# Designing a nanobody against a bacterial glutathione peroxidase

The target is a bacterial glutathione peroxidase: MKWTLAVACLCAVCGVAGAAEEKAKPANALAFTMKDIDGKDVDLNTYKGKVIMMVNVASKCGNTKQYTPLEAIYKKYKEEGLVILAFPANNFGGQEPGSDKDIKEFCSGGKYNVTFPLFSKISVKGEDKHPLYQYLTTVETQPVKKGEVSWNFEKFLIGRDGTVKARFSPRTQPDAKDVVEAIESELKAGK

The starting nanobody, numbered sequentially rather than by an antibody scheme: QVQLQESGGGLEQPGGSLRLSCATSGVTVSKYVTGWYRQAPGKQRELVATFFVGGMTNYADFVEGRFTISRDNAKNTVYLQMNGLRPEDTAVYYCHAIRSSYSGRRGENYWGQGTQVTVSS

A model of the two together, with the target as the first chain:
Amino acid sequence: MKWTLAVACLCAVCGVAGAAEEKAKPANALAFTMKDIDGKDVDLNTYKGKVIMMVNVASKCGNTKQYTPLEAIYKKYKEEGLVILAFPANNFGGQEPGSDKDIKEFCSGGKYNVTFPLFSKISVKGEDKHPLYQYLTTVETQPVKKGEVSWNFEKFLIGRDGTVKARFSPRTQPDAKDVVEAIESELKAGK
Amino acid sequence: QVQLQESGGGLEQPGGSLRLSCATSGVTVSKYVTGWYRQAPGKQRELVATFFVGGMTNYADFVEGRFTISRDNAKNTVYLQMNGLRPEDTAVYYCHAIRSSYSGRRGENYWGQGTQVTVSS
Repeated sequence: MKWTLAVACLCAVCGVAGAAEEKAKPANALAFTMKDIDGKDVDLNTYKGKVIMMVNVASKCGNTKQYTPLEAIYKKYKEEGLVILAFPANNFGGQEPGSDKDIKEFCSGGKYNVTFPLFSKISVKGEDKHPLYQYLTTVETQPVKKGEVSWNFEKFLIGRDGTVKARFSPRTQPDAKDVVEAIESELKAGK
Repeated sequence: QVQLQESGGGLEQPGGSLRLSCATSGVTVSKYVTGWYRQAPGKQRELVATFFVGGMTNYADFVEGRFTISRDNAKNTVYLQMNGLRPEDTAVYYCHAIRSSYSGRRGENYWGQGTQVTVSS
């Protein structure tokens, strides 16, 4: 009985399937591994089930004072499932020139006492933008429509399933009525 | 060194199909965000499709479901299946591979030389 010939046919089929073209996955803002401010890899899919605000940030901008209302809304809503993910970027006016260590000290150890997750500095605009922002900026959103990030402190609101739900301009305060209403709506919808 | 070599372009009729290939060497393609861009005469280069490291894909609105990007990690190759071709798809198509910088690490940004796609009117 040549048992190995029958097993070889099944193994060949499995082996060919395993070597085939990689299949596409559904669009998802959490389908990325990012480096945090300490250089540690963070799989963003670990935030699935939370309402997420992703914001590009800078230490030397007129909008840098938005760290204060960002921290306030984070503390207010974190127990309901809000997380804020901050991505330092030097794309606008050179206003984030420092190292990740400098940025962490500025945000966490000084004036602002930021407690939400900080990430390693990335590019958020142009052909060298990080893949996360390459994705985010192609999604149709309101009130800010798809397109390049326009300045420091642009905000993307991500639903519990990783779907991009809304986008707010740099000048819009994180605690503005329309931002808070969008956050509360997503917190209630997802359970 | 790193090389991205496109092939599969050519002349096609409206409604026809082409399959573009981008053979990569000097990189492990699965570690890069890869994609296709195009540049038509008199226009700026524009994104067509992206294949992200984690396997997610994204397409420009003008694709309208007609094109499919895929990646074969064992062959280190990225593809663009182009169906339902239209005269406005006429362009040079470029393969692109990027790994963005982080603080303290350089980014990588590689382009192929392009392959011509021509759709008769």

All structures and binding changes described here are computed predictions, not measurements.

## Variant 1: T50K/N58G/Y102F

In the binder's CDR2, Thr50 grazes target Gln134 and Asn58 hydrogen-bonds to target Thr138. In CDR3, Tyr102 lies against target Lys35, Ser120, Ile122 and His130, hydrogen-bonding to the histidine.

Predicted affinity declines from the starting design. The variant has no reliable modelled placement. Lost hydrogen bonds could be responsible, but the three mutations cannot be separated.

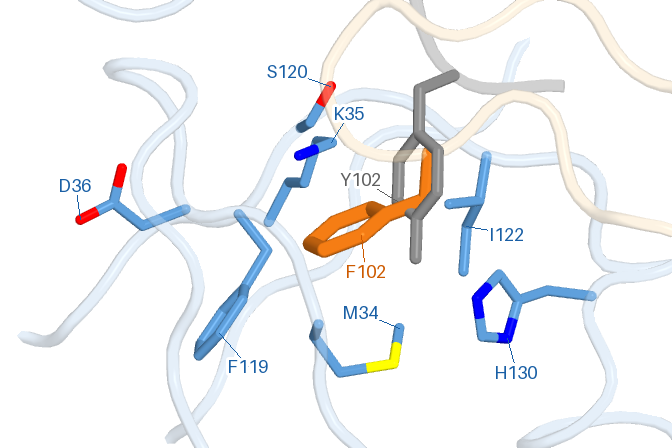
Y102F overlaid on the earlier pose near target Lys35, Ser120, Ile122 and His130, with the old side chain gray, the new one orange and target residues blue. Each close-up shows one of several predicted models, with close polar atoms joined by dashes; the text goes by what most predictions agree on, which may be fewer bonds.

## Variant 2: M56W/S101W/R105W

Binder Met56, in CDR2, rests on target Ala27, Asn28, Phe32 and Tyr135. In CDR3, Ser101 only brushes target Lys121 and Ile122, and Arg105 brushes Lys35.

With the starting design as the baseline, these mutations lower predicted affinity. The binding geometry becomes uncertain, perhaps because there is too little room for three tryptophans.

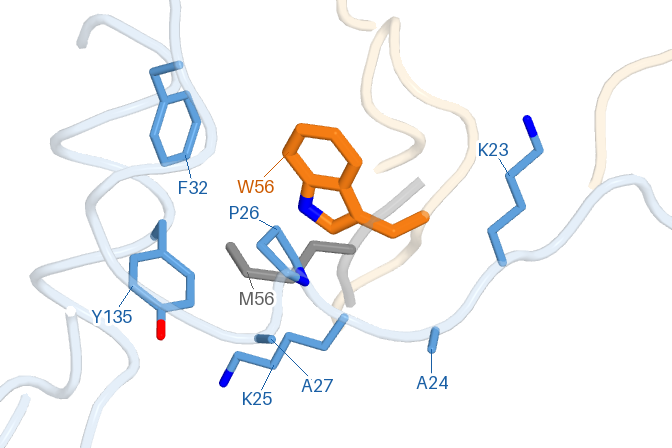
M56W near target Ala27, Phe32 and Tyr135.

## Variant 3: M56A

This mutation shortens binder Met56 alone, removing most of the side chain that meets target Ala27, Asn28, Phe32 and Tyr135.

The predicted effect on binding is a reduction from the starting design. No dependable pose emerges, which suggests that position 56 needs more reach than a methyl group offers.

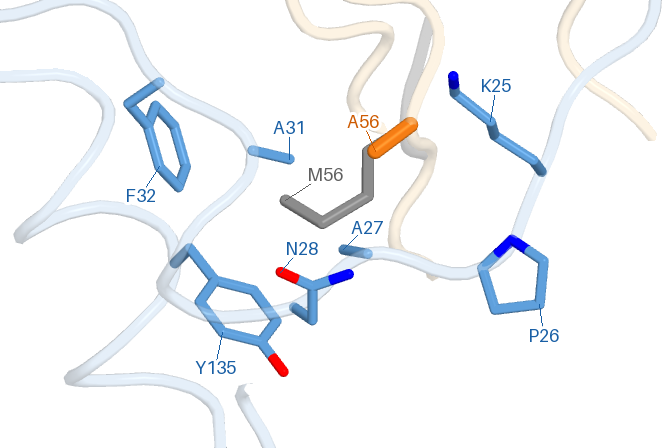
M56A near target Ala27, Asn28, Phe32 and Tyr135.

## Variant 4: N58L/S103G

Binder Asn58 hydrogen-bonds to Thr138 on a target helix. Ser103, in CDR3, touches target Asp100 and makes a backbone-to-backbone hydrogen bond with Lys121.

Predicted affinity improves greatly, making this the best design so far. Leu58 lies against target Tyr135 and Thr138. Gly103 keeps the Lys121 bond and adds a backbone hydrogen bond to Ser120, while binder Tyr102 now reaches target Met34. Leucine probably suits the tyrosine ring and threonine methyl, and glycine may let the loop settle closer. Both mutations are carried forward.

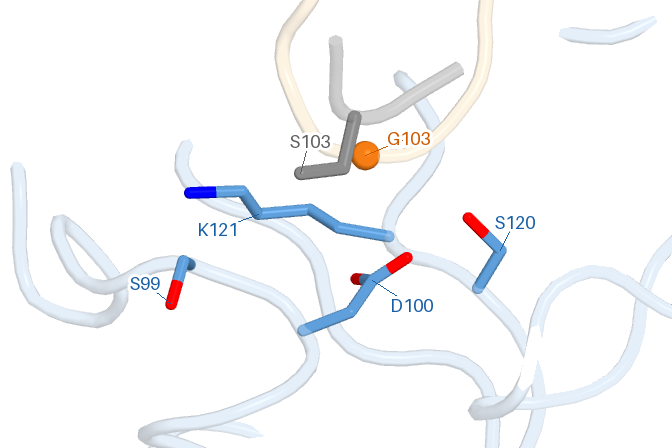
S103G near target Asp100, Ser120 and Lys121.

## Variant 5: G54S/G103S

Binder Gly54, in CDR2, makes only glancing contact with target Lys25. Gly103 bonds through its backbone to target Ser120 and Lys121.

Against the best design so far, the pair sharply lowers predicted affinity. The model cannot place the binder with confidence. Glycine allows backbone shapes that serine disfavors, so either loop might be strained.

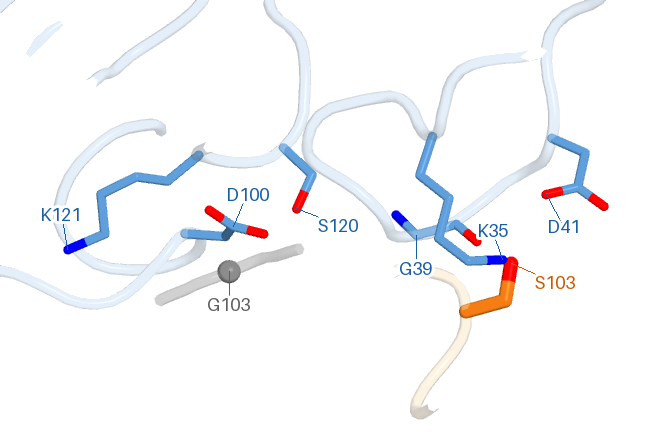
G103S overlaid on the earlier pose near target Asp100, Ser120 and Lys121.

## Variant 6: G103H

Histidine replaces binder Gly103, whose backbone hydrogen-bonds to target Ser120 and Lys121.

The predicted effect, judged against the best design so far, is a large reduction in binding. The pose is unresolved, and here a single mutation is responsible. A bulky ring probably fits poorly where the loop's backbone approaches the target so closely.

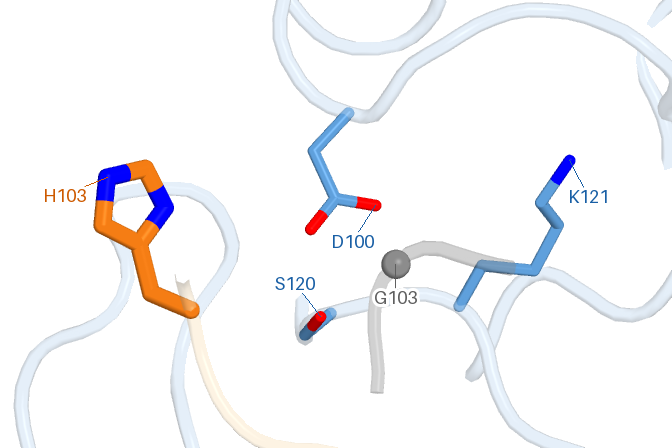
G103H overlaid on the earlier pose near target Asp100, Ser120 and Lys121.

## Variant 7: T50A/G55F/Y102N

In the best design so far, binder Thr50 hydrogen-bonds to target Gln134, and Gly55 pairs its backbone with that of target Lys25. Tyr102 contacts target Met34, Lys35, Ser120, Ile122 and His130.

Predicted affinity falls steeply, and no trustworthy complex is modelled. Alanine cannot make the threonine's side-chain hydrogen bond, and asparagine covers much less surface than tyrosine. Either could matter, as could the added phenylalanine.

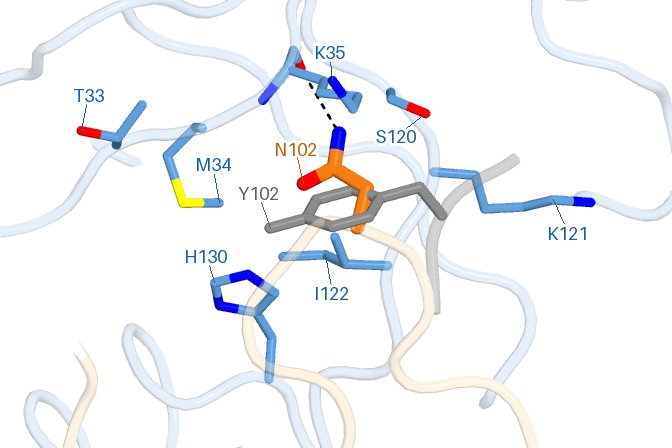
Y102N near target Met34, Lys35, Ser120, Ile122 and His130.

## Variant 8: G55W

Binder Gly55, the CDR2 residue whose backbone bonds to target Lys25, becomes tryptophan.

The mutation keeps predicted affinity about level with the best design so far and is not adopted. Trp55 lies against target Glu22 and Lys25. However, binder Phe51 loses target Glu22, Met56 loses Tyr135, and Ser70 trades its hydrogen bond to Glu21 for simple contact. The gains and losses appear to cancel.

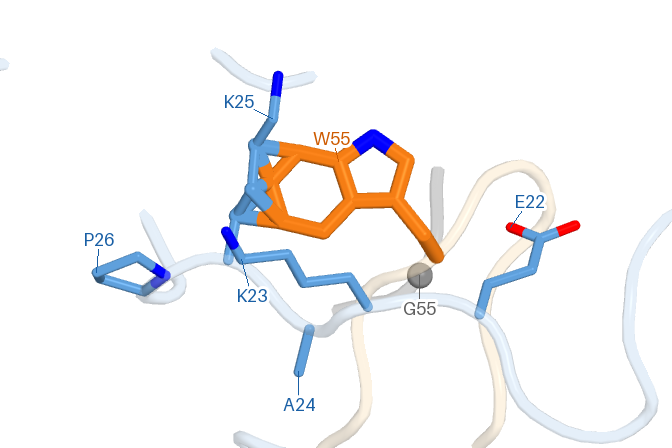
G55W near target Glu22 and Lys25.

## Variant 9: T57I/G103H

Binder Thr57, in CDR2, touches target Ala24, while Gly103 makes the backbone bonds to target Ser120 and Lys121.

The predicted effect is a large loss of binding relative to the best design so far, with no credible pose. G103H did the same alone, so this says little about Ile57 except that it offers no rescue.

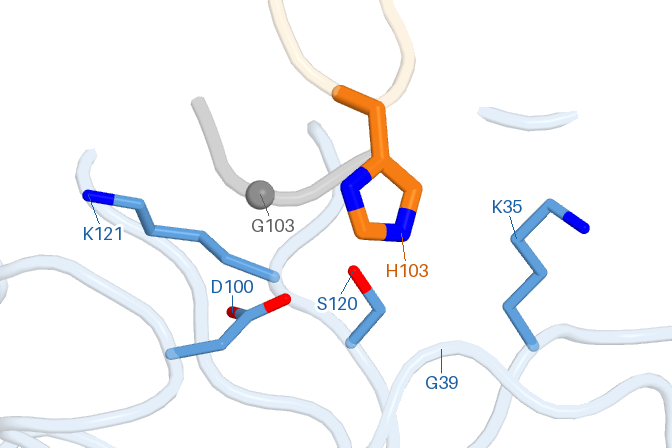
G103H near target Asp100, Ser120 and Lys121.

## Variant 10: F52R

Binder Phe52, in CDR2, sits among target Phe32, Pro131, Gln134 and Tyr135.

Predicted affinity drops far below the best design so far, and the binder's position becomes uncertain. This patch is largely aromatic and nonpolar. Arginine probably fails to replace the ring's packing, and it brings a charge that is costly to bury.

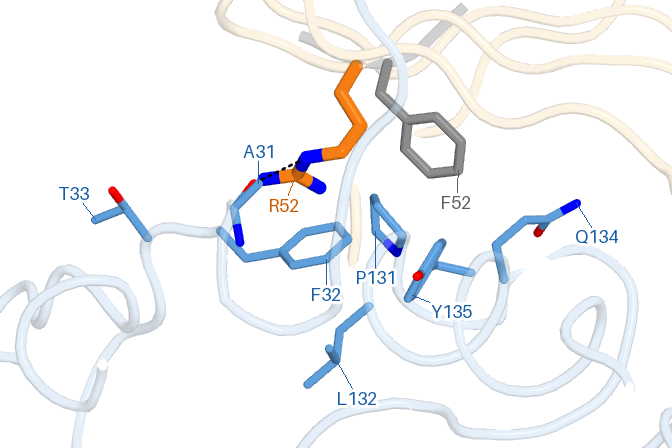
F52R near target Phe32, Pro131, Gln134 and Tyr135.

## Variant 11: L58D/G103S

Binder Leu58 covers target Tyr135 and Thr138, and Gly103 bonds to target Ser120 and Lys121.

With the best design so far as the baseline, the pair greatly lowers predicted affinity. No convincing arrangement is found. Charged aspartate seems a poor substitute for leucine against a tyrosine ring, though Ser103 may share the blame.

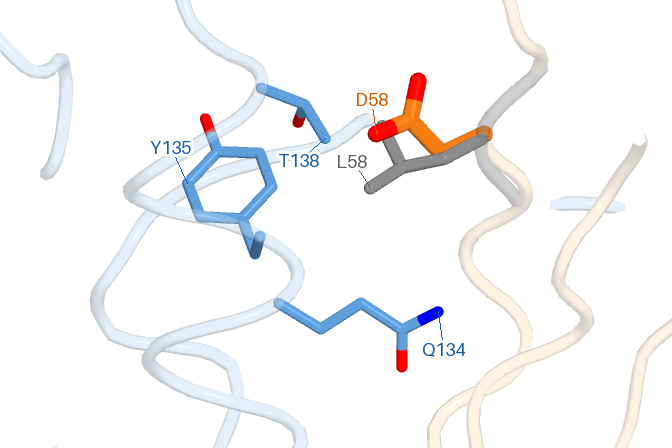
L58D overlaid on the earlier pose near target Gln134, Tyr135 and Thr138.

## Variant 12: F51G/G54P/Y102F

In CDR2, binder Phe51 contacts target Glu22 and Gly54 skims Lys25. Tyr102 lies across its target patch and hydrogen-bonds to His130.

The predicted effect against the best design so far is a large reduction in binding, without a reliable pose. Glycine and proline could reshape CDR2, and phenylalanine lacks the tyrosine hydroxyl. None of these effects is isolated.

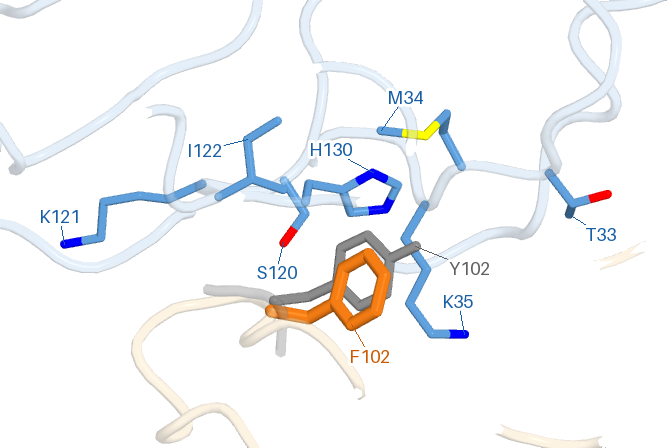
Y102F near target Met34, Lys35, Ser120, Ile122 and His130.

## Variant 13: S100P

Binder Ser100, in CDR3, touches target His130 and hydrogen-bonds to it.

Predicted affinity improves, and this becomes the best design so far. Pro100 gives up the hydrogen bond but rests on both His130 and Pro131 of the target. Binder Tyr37 gains a hydrogen bond to target Gln134, while Tyr102 loses Met34. Proline's ring probably fits the neighboring target rings well and may also stiffen CDR3.

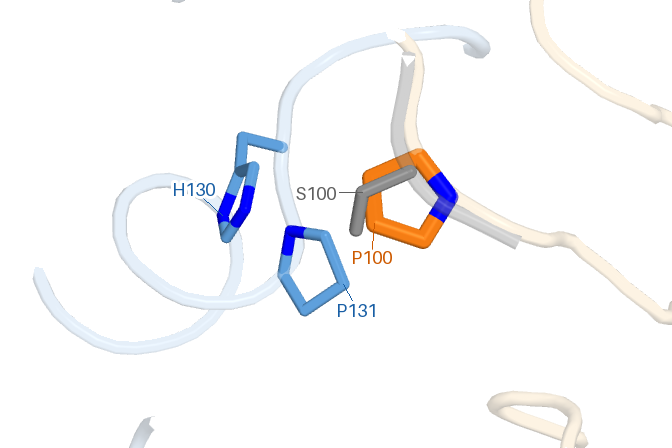
S100P near target His130 and Pro131.

## Variant 14: P100A/G103S

Binder Pro100 contacts target His130 and Pro131, and Gly103 bonds to target Ser120 and Lys121.

Relative to the best design so far, these mutations lower predicted affinity. Ala100 reaches only His130. Ser103 keeps the Lys121 bond but hydrogen-bonds to target Asp100 instead of Ser120. Binder Phe52 gains contact with target Gln134, while Tyr37 loses its bond there. Serine can therefore fit at 103, and the decline may reflect either mutation.

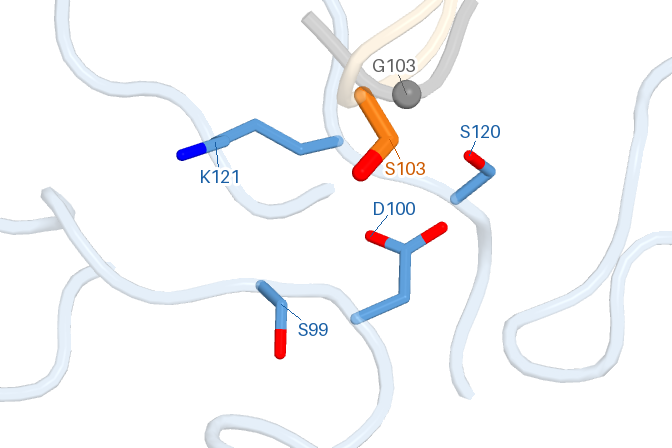
G103S near target Asp100, Ser120 and Lys121.

## Variant 15: V33T

Binder Val33, in CDR1, rests against target Pro131. Threonine has a similar shape, with a hydroxyl replacing one methyl.

The predicted effect on binding is an improvement, giving a new best design so far. Thr33 still touches Pro131, and binder Tyr37 loses its hydrogen bond to target Gln134. These contacts do not explain the gain.

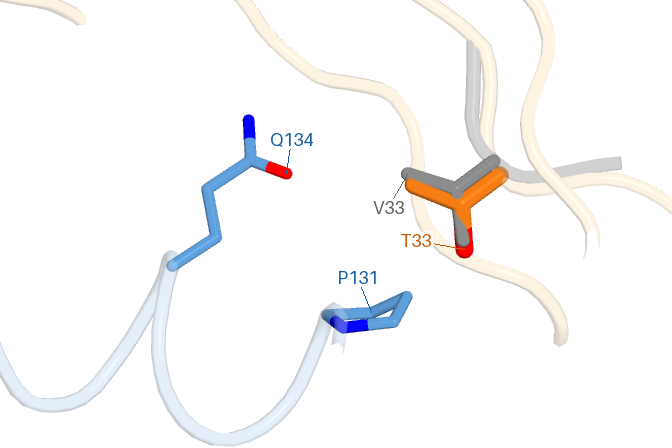
V33T near target Pro131 and Gln134.

## Variant 16: F52Y/M56Q/I98L

Binder Phe52 contacts target Phe32, Pro131 and Tyr135. Met56 spreads over target Pro26, Ala27, Asn28, Ala31, Phe32 and Tyr135, while Ile98, in CDR3, touches target Asp128.

Predicted affinity improves, and all three mutations enter the best design so far. Tyr52 contacts target Ala27, Phe32, Pro131 and Gln134, hydrogen-bonding to the glutamine. Gln56 keeps Pro26, Ala27 and Ala31, and Leu98 shifts to Pro131.

Binder Tyr37 regains its bond to Gln134, Thr50 lies against that residue, and Phe51 meets target Ala24, although Gly54 and Gly55 lose their bonds to Lys25. A closer fit around Pro131 and Gln134 plausibly outweighs the losses, but no single mutation can be credited.

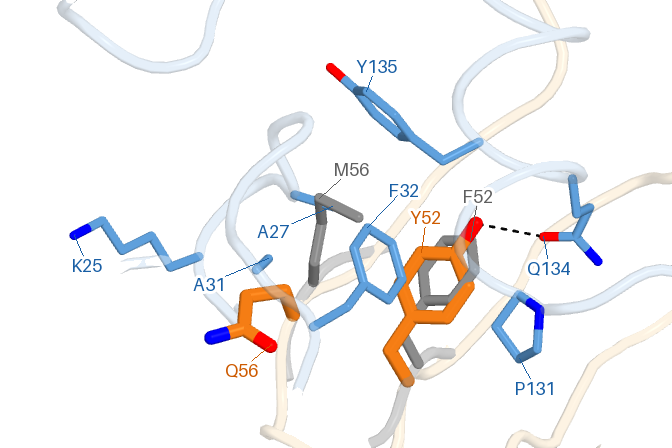
M56Q and F52Y near target Ala27, Ala31, Phe32, Pro131 and Gln134.

## Variant 17: Y52S

Binder Tyr52 bridges target Ala27, Phe32, Pro131 and Gln134. Serine retains a hydroxyl but has no ring.

Against the best design so far, the mutation sharply lowers predicted affinity. Ser52 makes no consistent target contact, and binder Tyr37 and Thr50 lose their bonds to Gln134. New bonds from binder Gly55 to target Lys25 and from Gln56 to Asn28 do not compensate. The ring probably both fills this site and supports its neighbors' contacts.

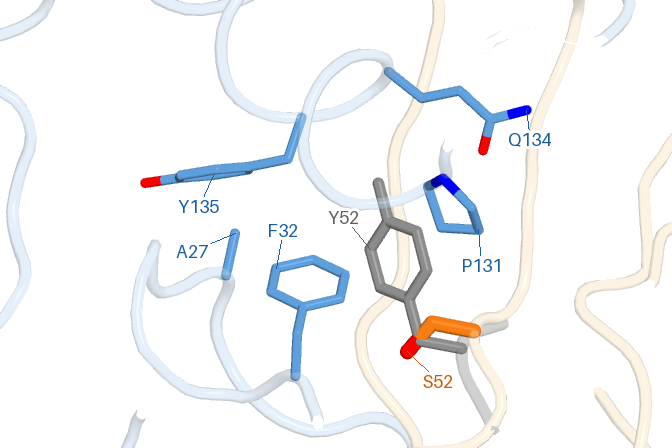
Y52S near target Ala27, Phe32, Pro131, Gln134 and Tyr135.

## Variant 18: T33E

Binder Thr33, which touches target Pro131, becomes glutamate.

The predicted effect is a large reduction in binding from the best design so far. Glu33 still touches Pro131, so the contacts alone give no explanation. Valine and threonine are both compact and neutral, which suggests that glutamate's length or charge is unwelcome beside the proline.

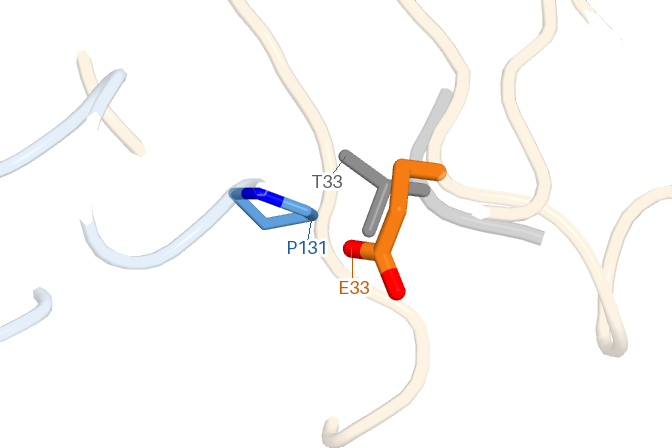
T33E beside target Pro131.

## The final design

Variant 16 is the best overall and carries V33T/F52Y/M56Q/N58L/I98L/S100P/S103G. Its interface is modelled confidently, and its predicted binding is far stronger than the starting design's.

Final sequence: QVQLQESGGGLEQPGGSLRLSCATSGVTVSKYTTGWYRQAPGKQRELVATFYVGGQTLYADFVEGRFTISRDNAKNTVYLQMNGLRPEDTAVYYCHALRPSYGGRRGENYWGQGTQVTVSS

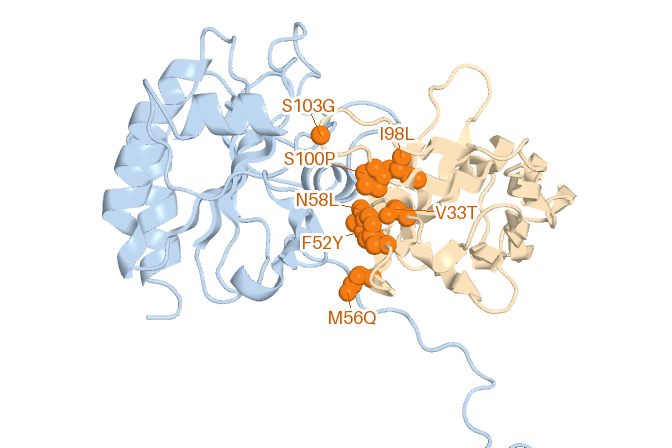
The whole final complex, with the target pale blue, the binder pale orange and side chains that differ from the start shown as orange spheres.

## What this target wants from a binder

The predictions favor close packing around the target helix bearing Pro131, Gln134, Tyr135 and Thr138. The clearest preference is for an aromatic ring at binder position 52, where tyrosine also joins Tyr37 and Thr50 in hydrogen-bonding to Gln134. Compact, neutral Thr33 and rigid Pro100 suit Pro131. Leu98 and Leu58 add nonpolar contact along this helix, though each arrived with other mutations.

On one flank, binder position 56 appears to need a medium-length side chain, such as methionine or glutamine, against the target loop around Ala27. On the other, the favored designs keep Tyr102 against His130, although that tyrosine was never changed alone, and use Gly103 for backbone bonds to Ser120 and Lys121. Framework salt bridges from binder Arg19, Arg45 and Asp61 to target Glu21, Glu127 and Lys146 are modelled but untested.

The predictions argue against arginine or serine at binder position 52, glutamate at 33, alanine at 56 and histidine at 103, and less certainly against aspartate at 58. Tryptophan at 55 is tolerated without benefit. Overall, they favor neutral side chains that fit the target's helix closely, with room left for the CDR3 backbone to approach.